The starting design was a 118-residue nanobody (VHH) against thioredoxin, a small redox protein. Every structure and binding outcome described here came from computational prediction rather than measurement.

Target sequence: MIDVKDANFDAEVIAKSKTVPVLVDFWAAWCGPCRMLGPVLEKLETDFAGKFILAKVNVDENMAVASKYAIMSIPNVKLFRNGEIIDQFVGALAEEAVKKFLSKHL

Starting nanobody: EVQLVESGGGLVQAGGSLRLSCAASGFTFSNHNSGWYRQAPGKQRVVVASIFPSDLKLYPDSVKGRFTISRDNAKNTVYLQMNSLKPEDTAVYYCAKAEVYSAENVHWGQGTQVTVSS

The predicted pose of the binder on its target:
């Protein structure tokens, strides 16, 4: 898991997604459901053993990236491959639902 | 019953300003995400400003520094201050209400036309 900022988003997400899918979690500290989803995503990153990288973007600290992707609701999760969003979801999904979402693409 | 009523649109010369208002009933803006979208002829509806209950405000690069969203909780109203208007800002502007933690149940107003002439 990596905390991604406006300054390194292109390197850590866009460029890196050309070699391994990057799952981006747009979150905020005041977001209760985000605090429930975060641990689920971290566990699944470990369970998938390097098949994807988890990147977390705090929208309060990284408004340029959050604005670029038109974040309107959180948690907002976007799966990047080859610099593009290939799938996404909004809201705190249960582990099994997130696993199904990831398995469609990995 | 959720209702959103936009007002303040019109014809303005390039470089001018307009202030859009969105009065709401059936919910309170203080507890929901809200924002302004616009739709130019033949284009998809896109966000131009959003505001969260936390007062976090987000803007795409195309309007950043020119548009300002604000909320008056006492009047249950959201505003869009549009400055330095350009012809490419010509569109129908929609107020929207969204859930903070879900993409479901977005409610739209009827829209207000903004036309920017050179």
């Amino acid at each position: 898991m990596i905390d991604v900022k406006d300054a390194n988003f292109d390197a850590e997400v866009i460029a890196k997604s050309k070699t391994v899918p990057v799952l981006v979690d747009f979150w905020a500290a005041w977001c209760g459901p985000c605090r429930m989803l975060g641990p689920v995503l971290e566990k699944l990153e470990t369970d998938f053993a390097g098949k994807f990288i988890l990147a977390k973007v705090n929208v309060d600290e990284n408004m340029a990236v959050a604005s670029k992707y038109a974040i309107m609701s959180i948690p907002n999760v976007k799966l990047f491959r080859n610099g593009e969003i290939i799938d996404q979801f909004v809201g705190a999904l249960a582990e099994e639902a997130v696993k199904k979402f990831l398995s469609k693409h990995l | 019953e959720v209702q959103l009523v936009e007002s303040g649109g019109g014809l303005v010369q390039a470089g001018g300003s307009l202030r859009l208002s969105c009065a709401a009933s059936g919910f309170t803006f203080s507890n929901h995400n809200s924002g302004w979208y616009r739709q130019a002829p033949g284009k998809q509806r896109v966000v131009v400003a959003s505001i969260f209950p936390s007062d976090l405000k987000l803007y795409p690069d195309s309007v950043k520094g020119r548009f300002t969203i604000s909320r008056d909780n006492a009047k249950n109203t959201v505003y869009l201050q549009m400055n330095s208007l350009k012809p490419e800002d010509t569109a129908v502007y929609y107020c929207a209400k969204a859930e903070v933690y879900s993409a479901e149940n977005v409610h739209w107003g009827q829209g207000t036309q903004v036309t920017v002439s050179s």

Residues are numbered sequentially along each chain, not by an antibody scheme. In CDR2, F52 and S54 lay against target W30, while L56 and L58 covered target V59, M63, A66 and I71. Target M72 was surrounded by binder Y37, V47, S50 and F52, and its backbone was hydrogen-bonded to N33 of CDR1. CDR3 formed backbone hydrogen bonds with target S73 and I74 and also touched the target's W30, C31, P33 and V90.

## Candidate 1: L56T

With L56T in CDR2, predicted affinity rose, and this became the best design so far. The leucine had rested on target V59 and M63. Threonine kept the M63 contact and lay against target D60, forming a hydrogen bond to it. Binder S54 also gained a hydrogen bond to D60, and binder F52 reached target V59. A small hydroxyl side chain probably suited this acidic edge of the hydrophobic patch.

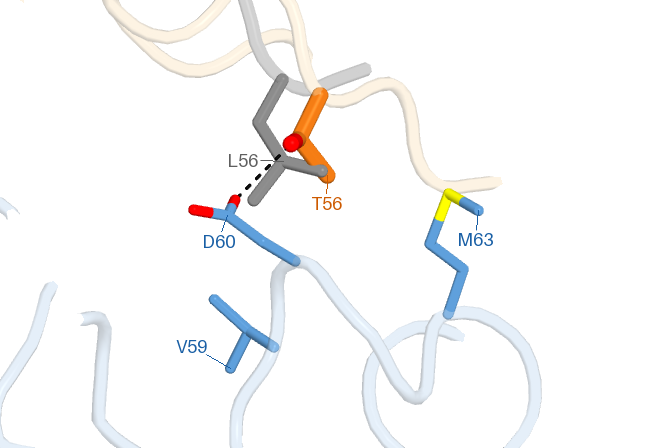
L56T, with the old side chain in gray, the new one in orange and target V59, D60 and M63 in blue. These views use one predicted model apiece and draw its polar contacts as dashes; the description keeps to bonds found in a majority of the models.

## Candidate 2: L58A

The CDR2 replacement L58A ranked far lower than the best design so far. Leucine had covered target M63, A66, S67 and I71, and with alanine the complex could not be modelled reliably. A methyl group was presumably too short to reach across this largely helical patch.

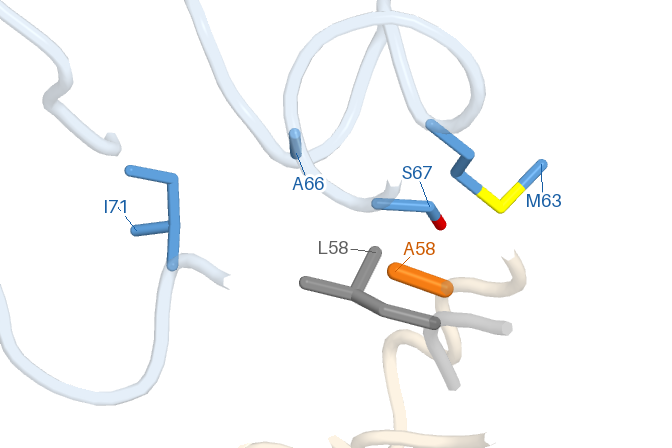
L58A beside target M63, A66, S67 and I71.

## Candidate 3: S102M

S102M, in CDR3, was predicted to be harmless, but it brought no gain and was not kept. The serine's backbone had hydrogen-bonded to target S73, whereas methionine found no consistent partner, and binder Y101 lost touch with target C31. Neither contact appeared essential.

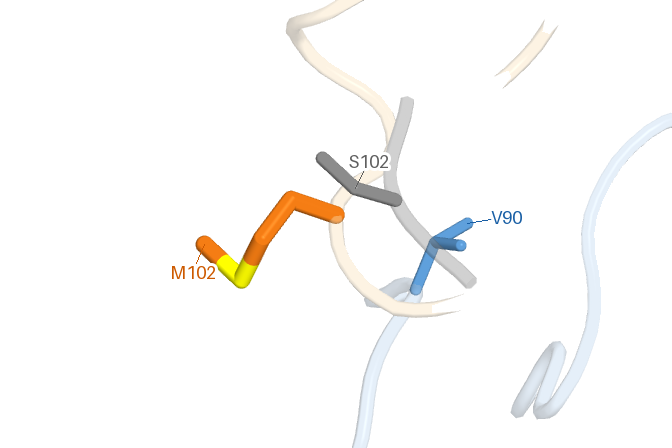
S102M shown with target V90.

## Candidate 4: T56Y+Y101L

Predicted affinity fell sharply with T56Y+Y101L, and the pair was dropped. In CDR2, T56 had bonded to target D60, and in CDR3, Y101 had leaned on target C31 and P33. No dependable binding arrangement emerged afterwards. Tyrosine may have been too bulky beside D60, but either replacement could have been responsible.

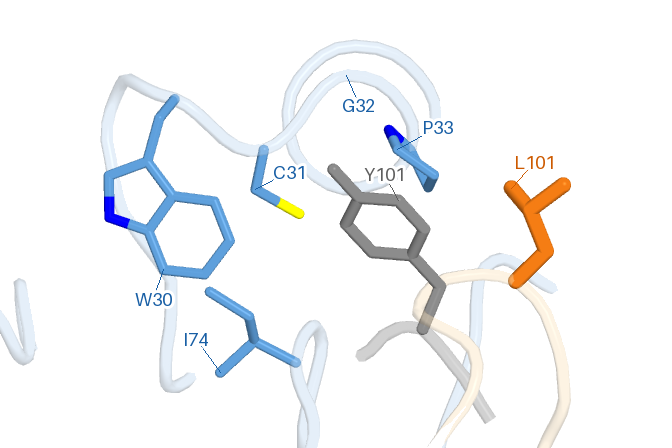
Y101L with target W30, C31, G32, P33 and I74.

## Candidate 5: V100F

V100F in CDR3 left predicted affinity about level and was not carried forward. Phenylalanine retained valine's contact with target W30 and reached target P33, but the backbone hydrogen bond with target I74 disappeared. Binder V47 gained contact with target M72, and binder S50 bonded to the backbone of target I71, while binder E99 and Y101 let go of target S73 and C31, respectively. The gains and losses seemed to cancel.

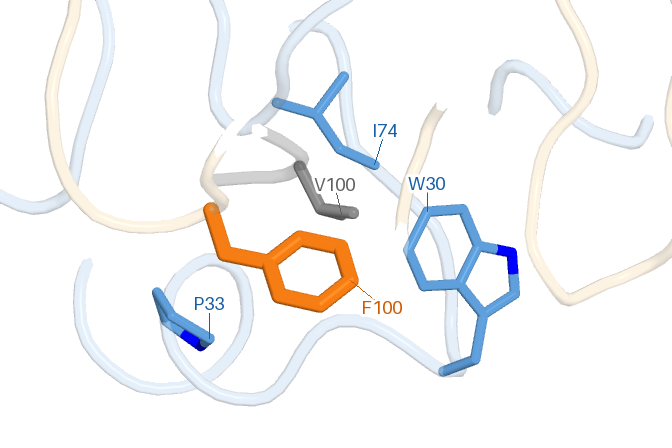
V100F near target W30, P33 and I74.

## Candidate 6: V100L

V100L ranked higher and became the best design so far. Like valine, leucine touched target W30 and shared a backbone hydrogen bond with target I74. The only other difference was that binder L58 slipped away from target I71, so the contacts did not explain the improvement.

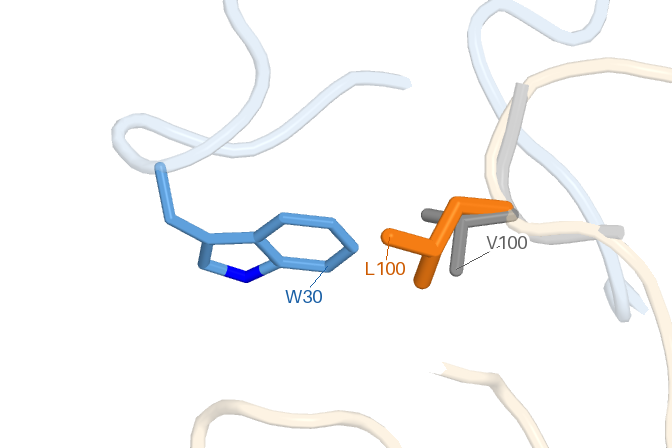
V100L next to target W30.

## Candidate 7: L58F+L100S

The nanobody carrying L58F+L100S was predicted to bind much more weakly, so both leucines stayed. Binder L58 had sat on target M63, A66 and S67, and binder L100 on target W30, but the candidate had no convincing placement. A rigid ring might have crowded the helix, or serine might have left W30 poorly covered; the effects could not be separated.

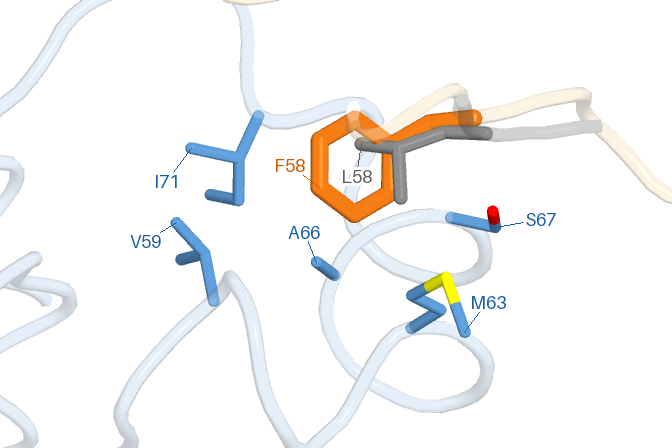
L58F among target V59, M63, A66, S67 and I71.

## Candidate 8: T56R

T56R was predicted to be very harmful and was discarded. Arginine could in principle form a salt bridge with target D60, yet no trustworthy model of the complex resulted. The space that threonine occupied against target D60 and M63 may have been too tight for such a long side chain.

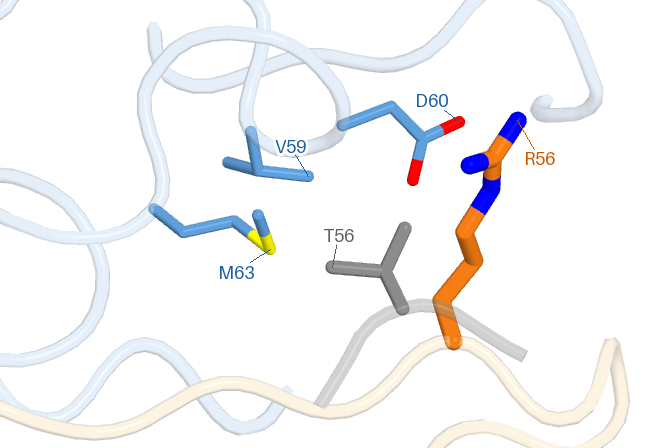
T56R alongside target V59, D60 and M63.

## Candidate 9: L58Q

Predicted affinity decreased steeply with L58Q, and leucine was retained. Its contacts with target M63, A66 and S67 gave way to an uncertain binding mode. Glutamine is close to leucine in size but ends in a polar amide, suggesting that the patch needed nonpolar surface as well as volume.

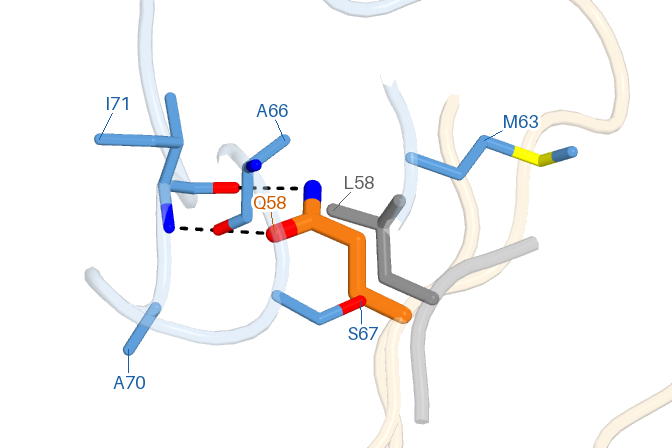
L58Q with target M63, A66, S67, A70 and I71.

## Candidate 10: Y59M

Y59M in CDR2 ranked about the same as the best design so far and was not adopted. Both residues hydrogen-bonded to target S67 through their backbone, which probably explained why the side chain mattered little. Binder L58 regained its contact with target I71 without evident benefit.

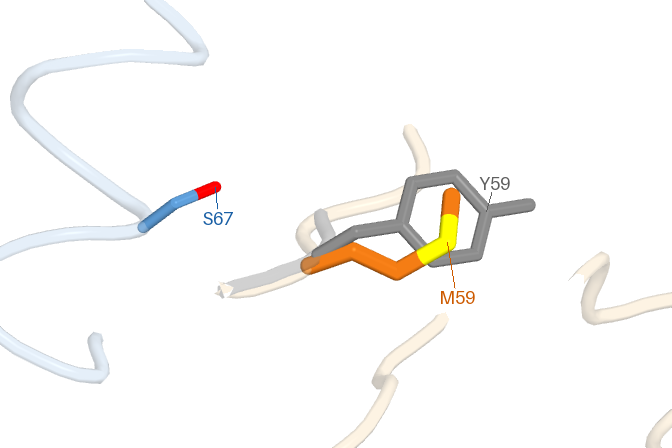
Y59M beside target S67.

## Candidate 11: A103P

A103P in CDR3 increased predicted affinity and was carried forward. Alanine had touched target V90, while proline settled on target I74 and G91 and made a backbone hydrogen bond to target S73. Binder N33 reached target W30, binder S50 bonded to the backbone of target I71, and binder L58 returned to I71. In exchange, binder E99 lost its bond to S73, and binder L100 lost both its W30 contact and its bond to I74. Proline restricts the backbone and may have steadied the loop in a better-fitting shape.

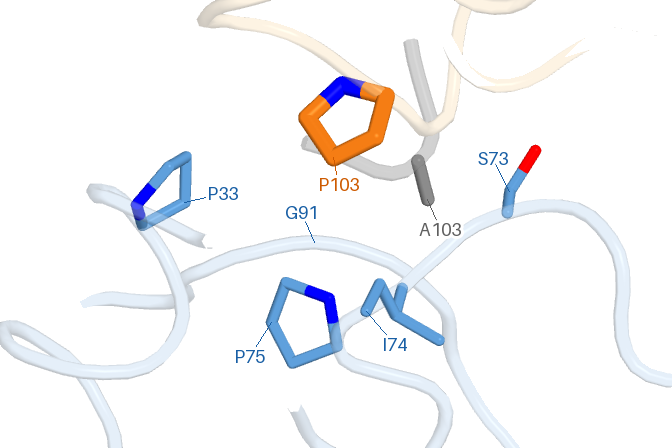
A103P, with the old binder laid onto the new pose, near target P33, S73, I74, P75 and G91.

## Candidate 12: N33I

N33I in CDR1 ranked far lower and was rejected. Isoleucine still touched target W30 and M72 and added target S73, but it could not make asparagine's hydrogen bond to the M72 backbone. Binder S50 also lost its bond to target I71, and binder F52 came away from I71 and M72, although binder L100 regained W30. Branching close to the backbone may have disturbed the neighboring CDR2 contacts.

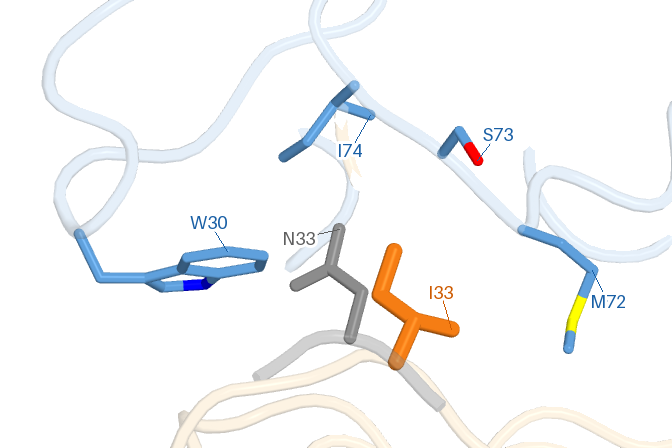
N33I with target W30, M72, S73 and I74.

## Candidate 13: N33L

With N33L the nanobody was predicted to bind more weakly, so asparagine remained. Leucine lay on target W30 and S73 but neither touched nor hydrogen-bonded to target M72. Binder P103 lost contact with target I74, and binder E104 with target V90. The CDR2 contacts survived, which may be why the fall was smaller than with isoleucine.

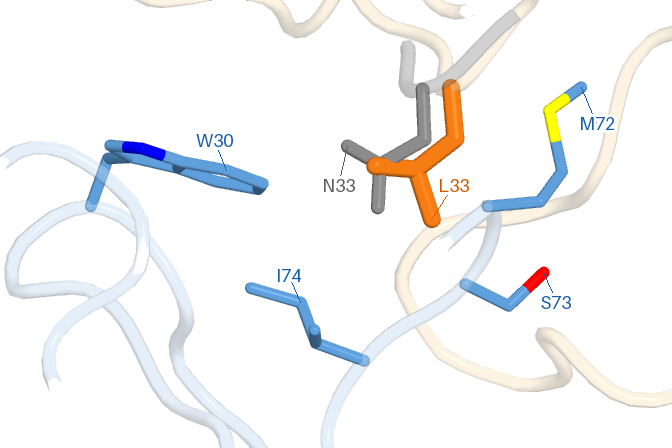
N33L near target W30, M72, S73 and I74.

## Candidate 14: L58I+E104M

L58I+E104M lowered predicted affinity and was set aside. Isoleucine held on to target M63, A66 and S67 but missed target I71. In CDR3, methionine touched target V90 just as glutamate had. Poorer reach at binder position 58 was a plausible cause, although neither replacement was tried alone.

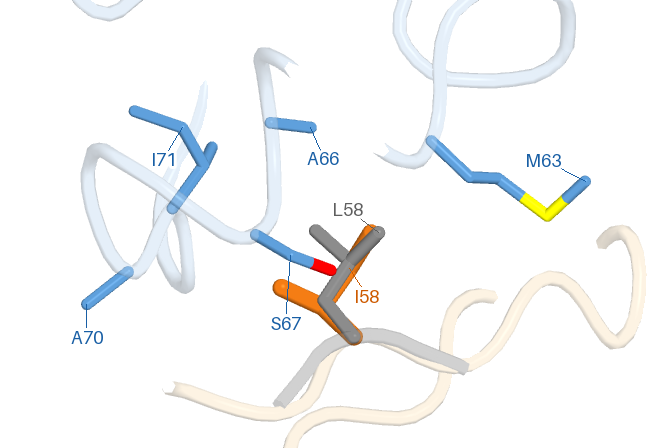
L58I beside target M63, A66, S67, A70 and I71.

## Candidate 15: L58T+L100G

The pair L58T+L100G ranked far below the best design so far, and its position on the target was unresolved. Binder L58 had spanned target M63, A66, S67 and I71, whereas binder L100 by then only grazed target P33. That pointed toward the smaller, more polar threonine as the problem, but glycine could also have loosened CDR3.

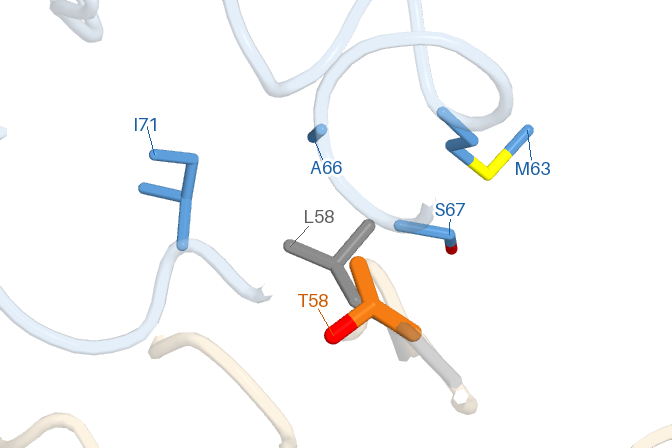
L58T with target M63, A66, S67 and I71.

## Candidate 16: T56L

T56L, which restored the starting residue, caused a large fall in predicted affinity and was not kept. Leucine lacked the hydroxyl for bonding to target D60, and the binder could no longer be placed with confidence. Because the starting design had accommodated leucine, the intervening CDR3 replacements may have made the interface more dependent on threonine.

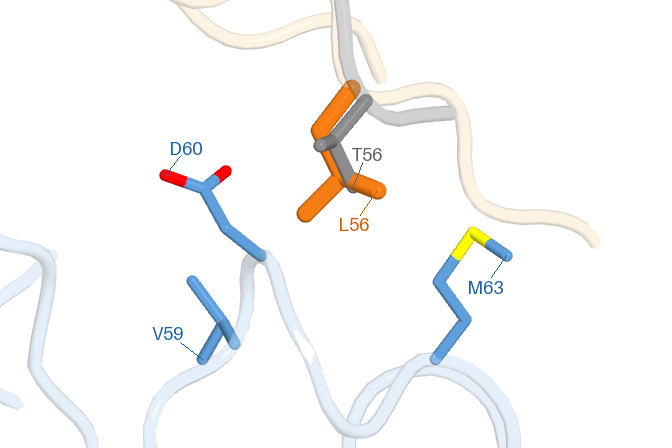
T56L near target V59, D60 and M63.

## Candidate 17: T56I

T56I was predicted to be strongly harmful, so threonine stayed. No reliable complex was obtained. Isoleucine branches as threonine does but carries an ethyl group in place of the hydroxyl. The fit against target D60 and M63 therefore seemed to need the hydrogen bond, the smaller size or both.

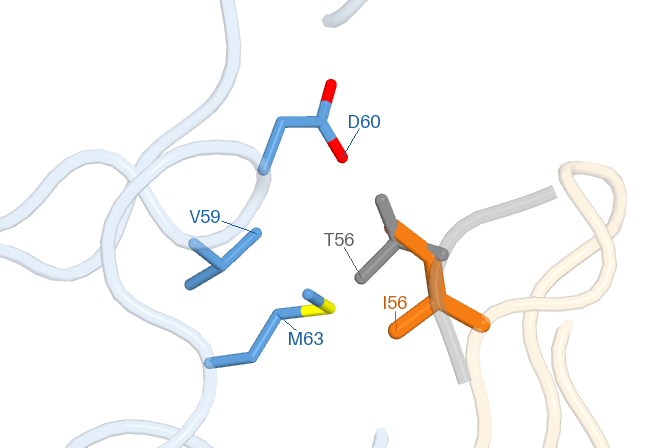
T56I beside target V59, D60 and M63.

## Candidate 18: N33F+A98S

Predicted affinity rose with N33F+A98S, making it the best design so far. Phenylalanine gave up asparagine's contact and hydrogen bond with target M72 and spread across target W30, S73 and I74. In CDR3, serine only brushed target M72 and S73, as alanine had. A broad aromatic face may have repaid the lost hydrogen bond where isoleucine and leucine could not, but the gain could be assigned only to the pair.

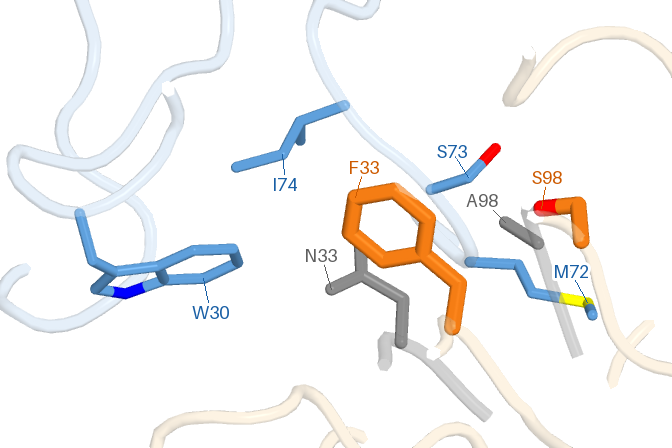
N33F+A98S with target W30, M72, S73 and I74.

## Candidate 19: S98E

S98E decreased predicted affinity greatly and was discarded. Serine had made only marginal contact with target M72 and S73, and glutamate left the model without a credible bound arrangement. A longer, charged side chain may have had too little room or too little access to water there.

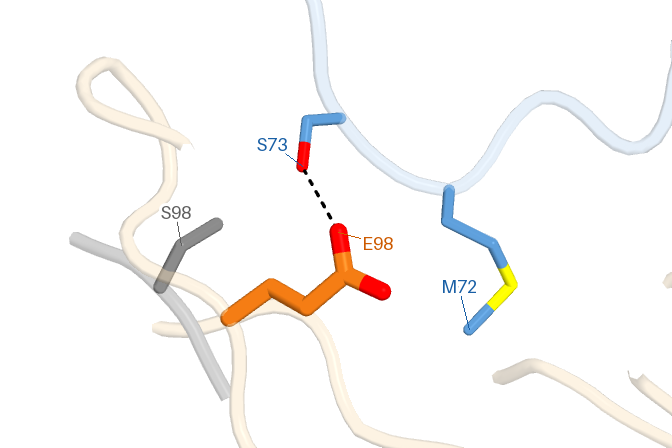
S98E next to target M72 and S73.

## The final design and what the target favored

The overall best was candidate 18, which carried N33F+L56T+A98S+V100L+A103P. It ranked far higher than the starting design, and its interface was predicted with moderate confidence.

Final nanobody: EVQLVESGGGLVQAGGSLRLSCAASGFTFSNHFSGWYRQAPGKQRVVVASIFPSDTKLYPDSVKGRFTISRDNAKNTVYLQMNSLKPEDTAVYYCAKSELYSPENVHWGQGTQVTVSS

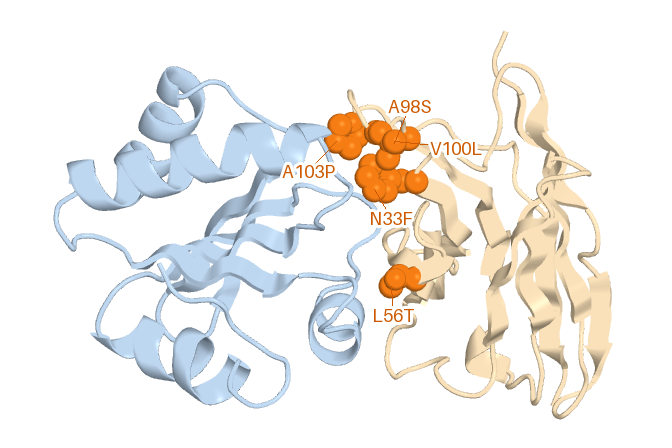
The whole final complex, with the target in pale blue, the binder in pale orange and the side chains that differ from the start as orange spheres.

The predictions favored a close fit in CDR2: a small hydrogen-bonding threonine at binder position 56, joining S54 at target D60, and a leucine at 58 across target M63, A66, S67 and I71. Binder F33, F52, P53 and S54 gathered around target W30, with the aromatic residue at 33 favored in combination with serine at 98. Binder Y37, S50, F52 and A96 enclosed target M72.

In CDR3, the predictions favored proline at 103, which ended up on target V90 and G91, a small residue at 98, and leucine at 100, though that leucine's role was unclear. Binder positions 59 and 102 tolerated methionine without benefit. The predictions argued against larger side chains at 56, departures from leucine at 58 (especially small or polar ones), isoleucine or leucine at 33, and glutamate at 98.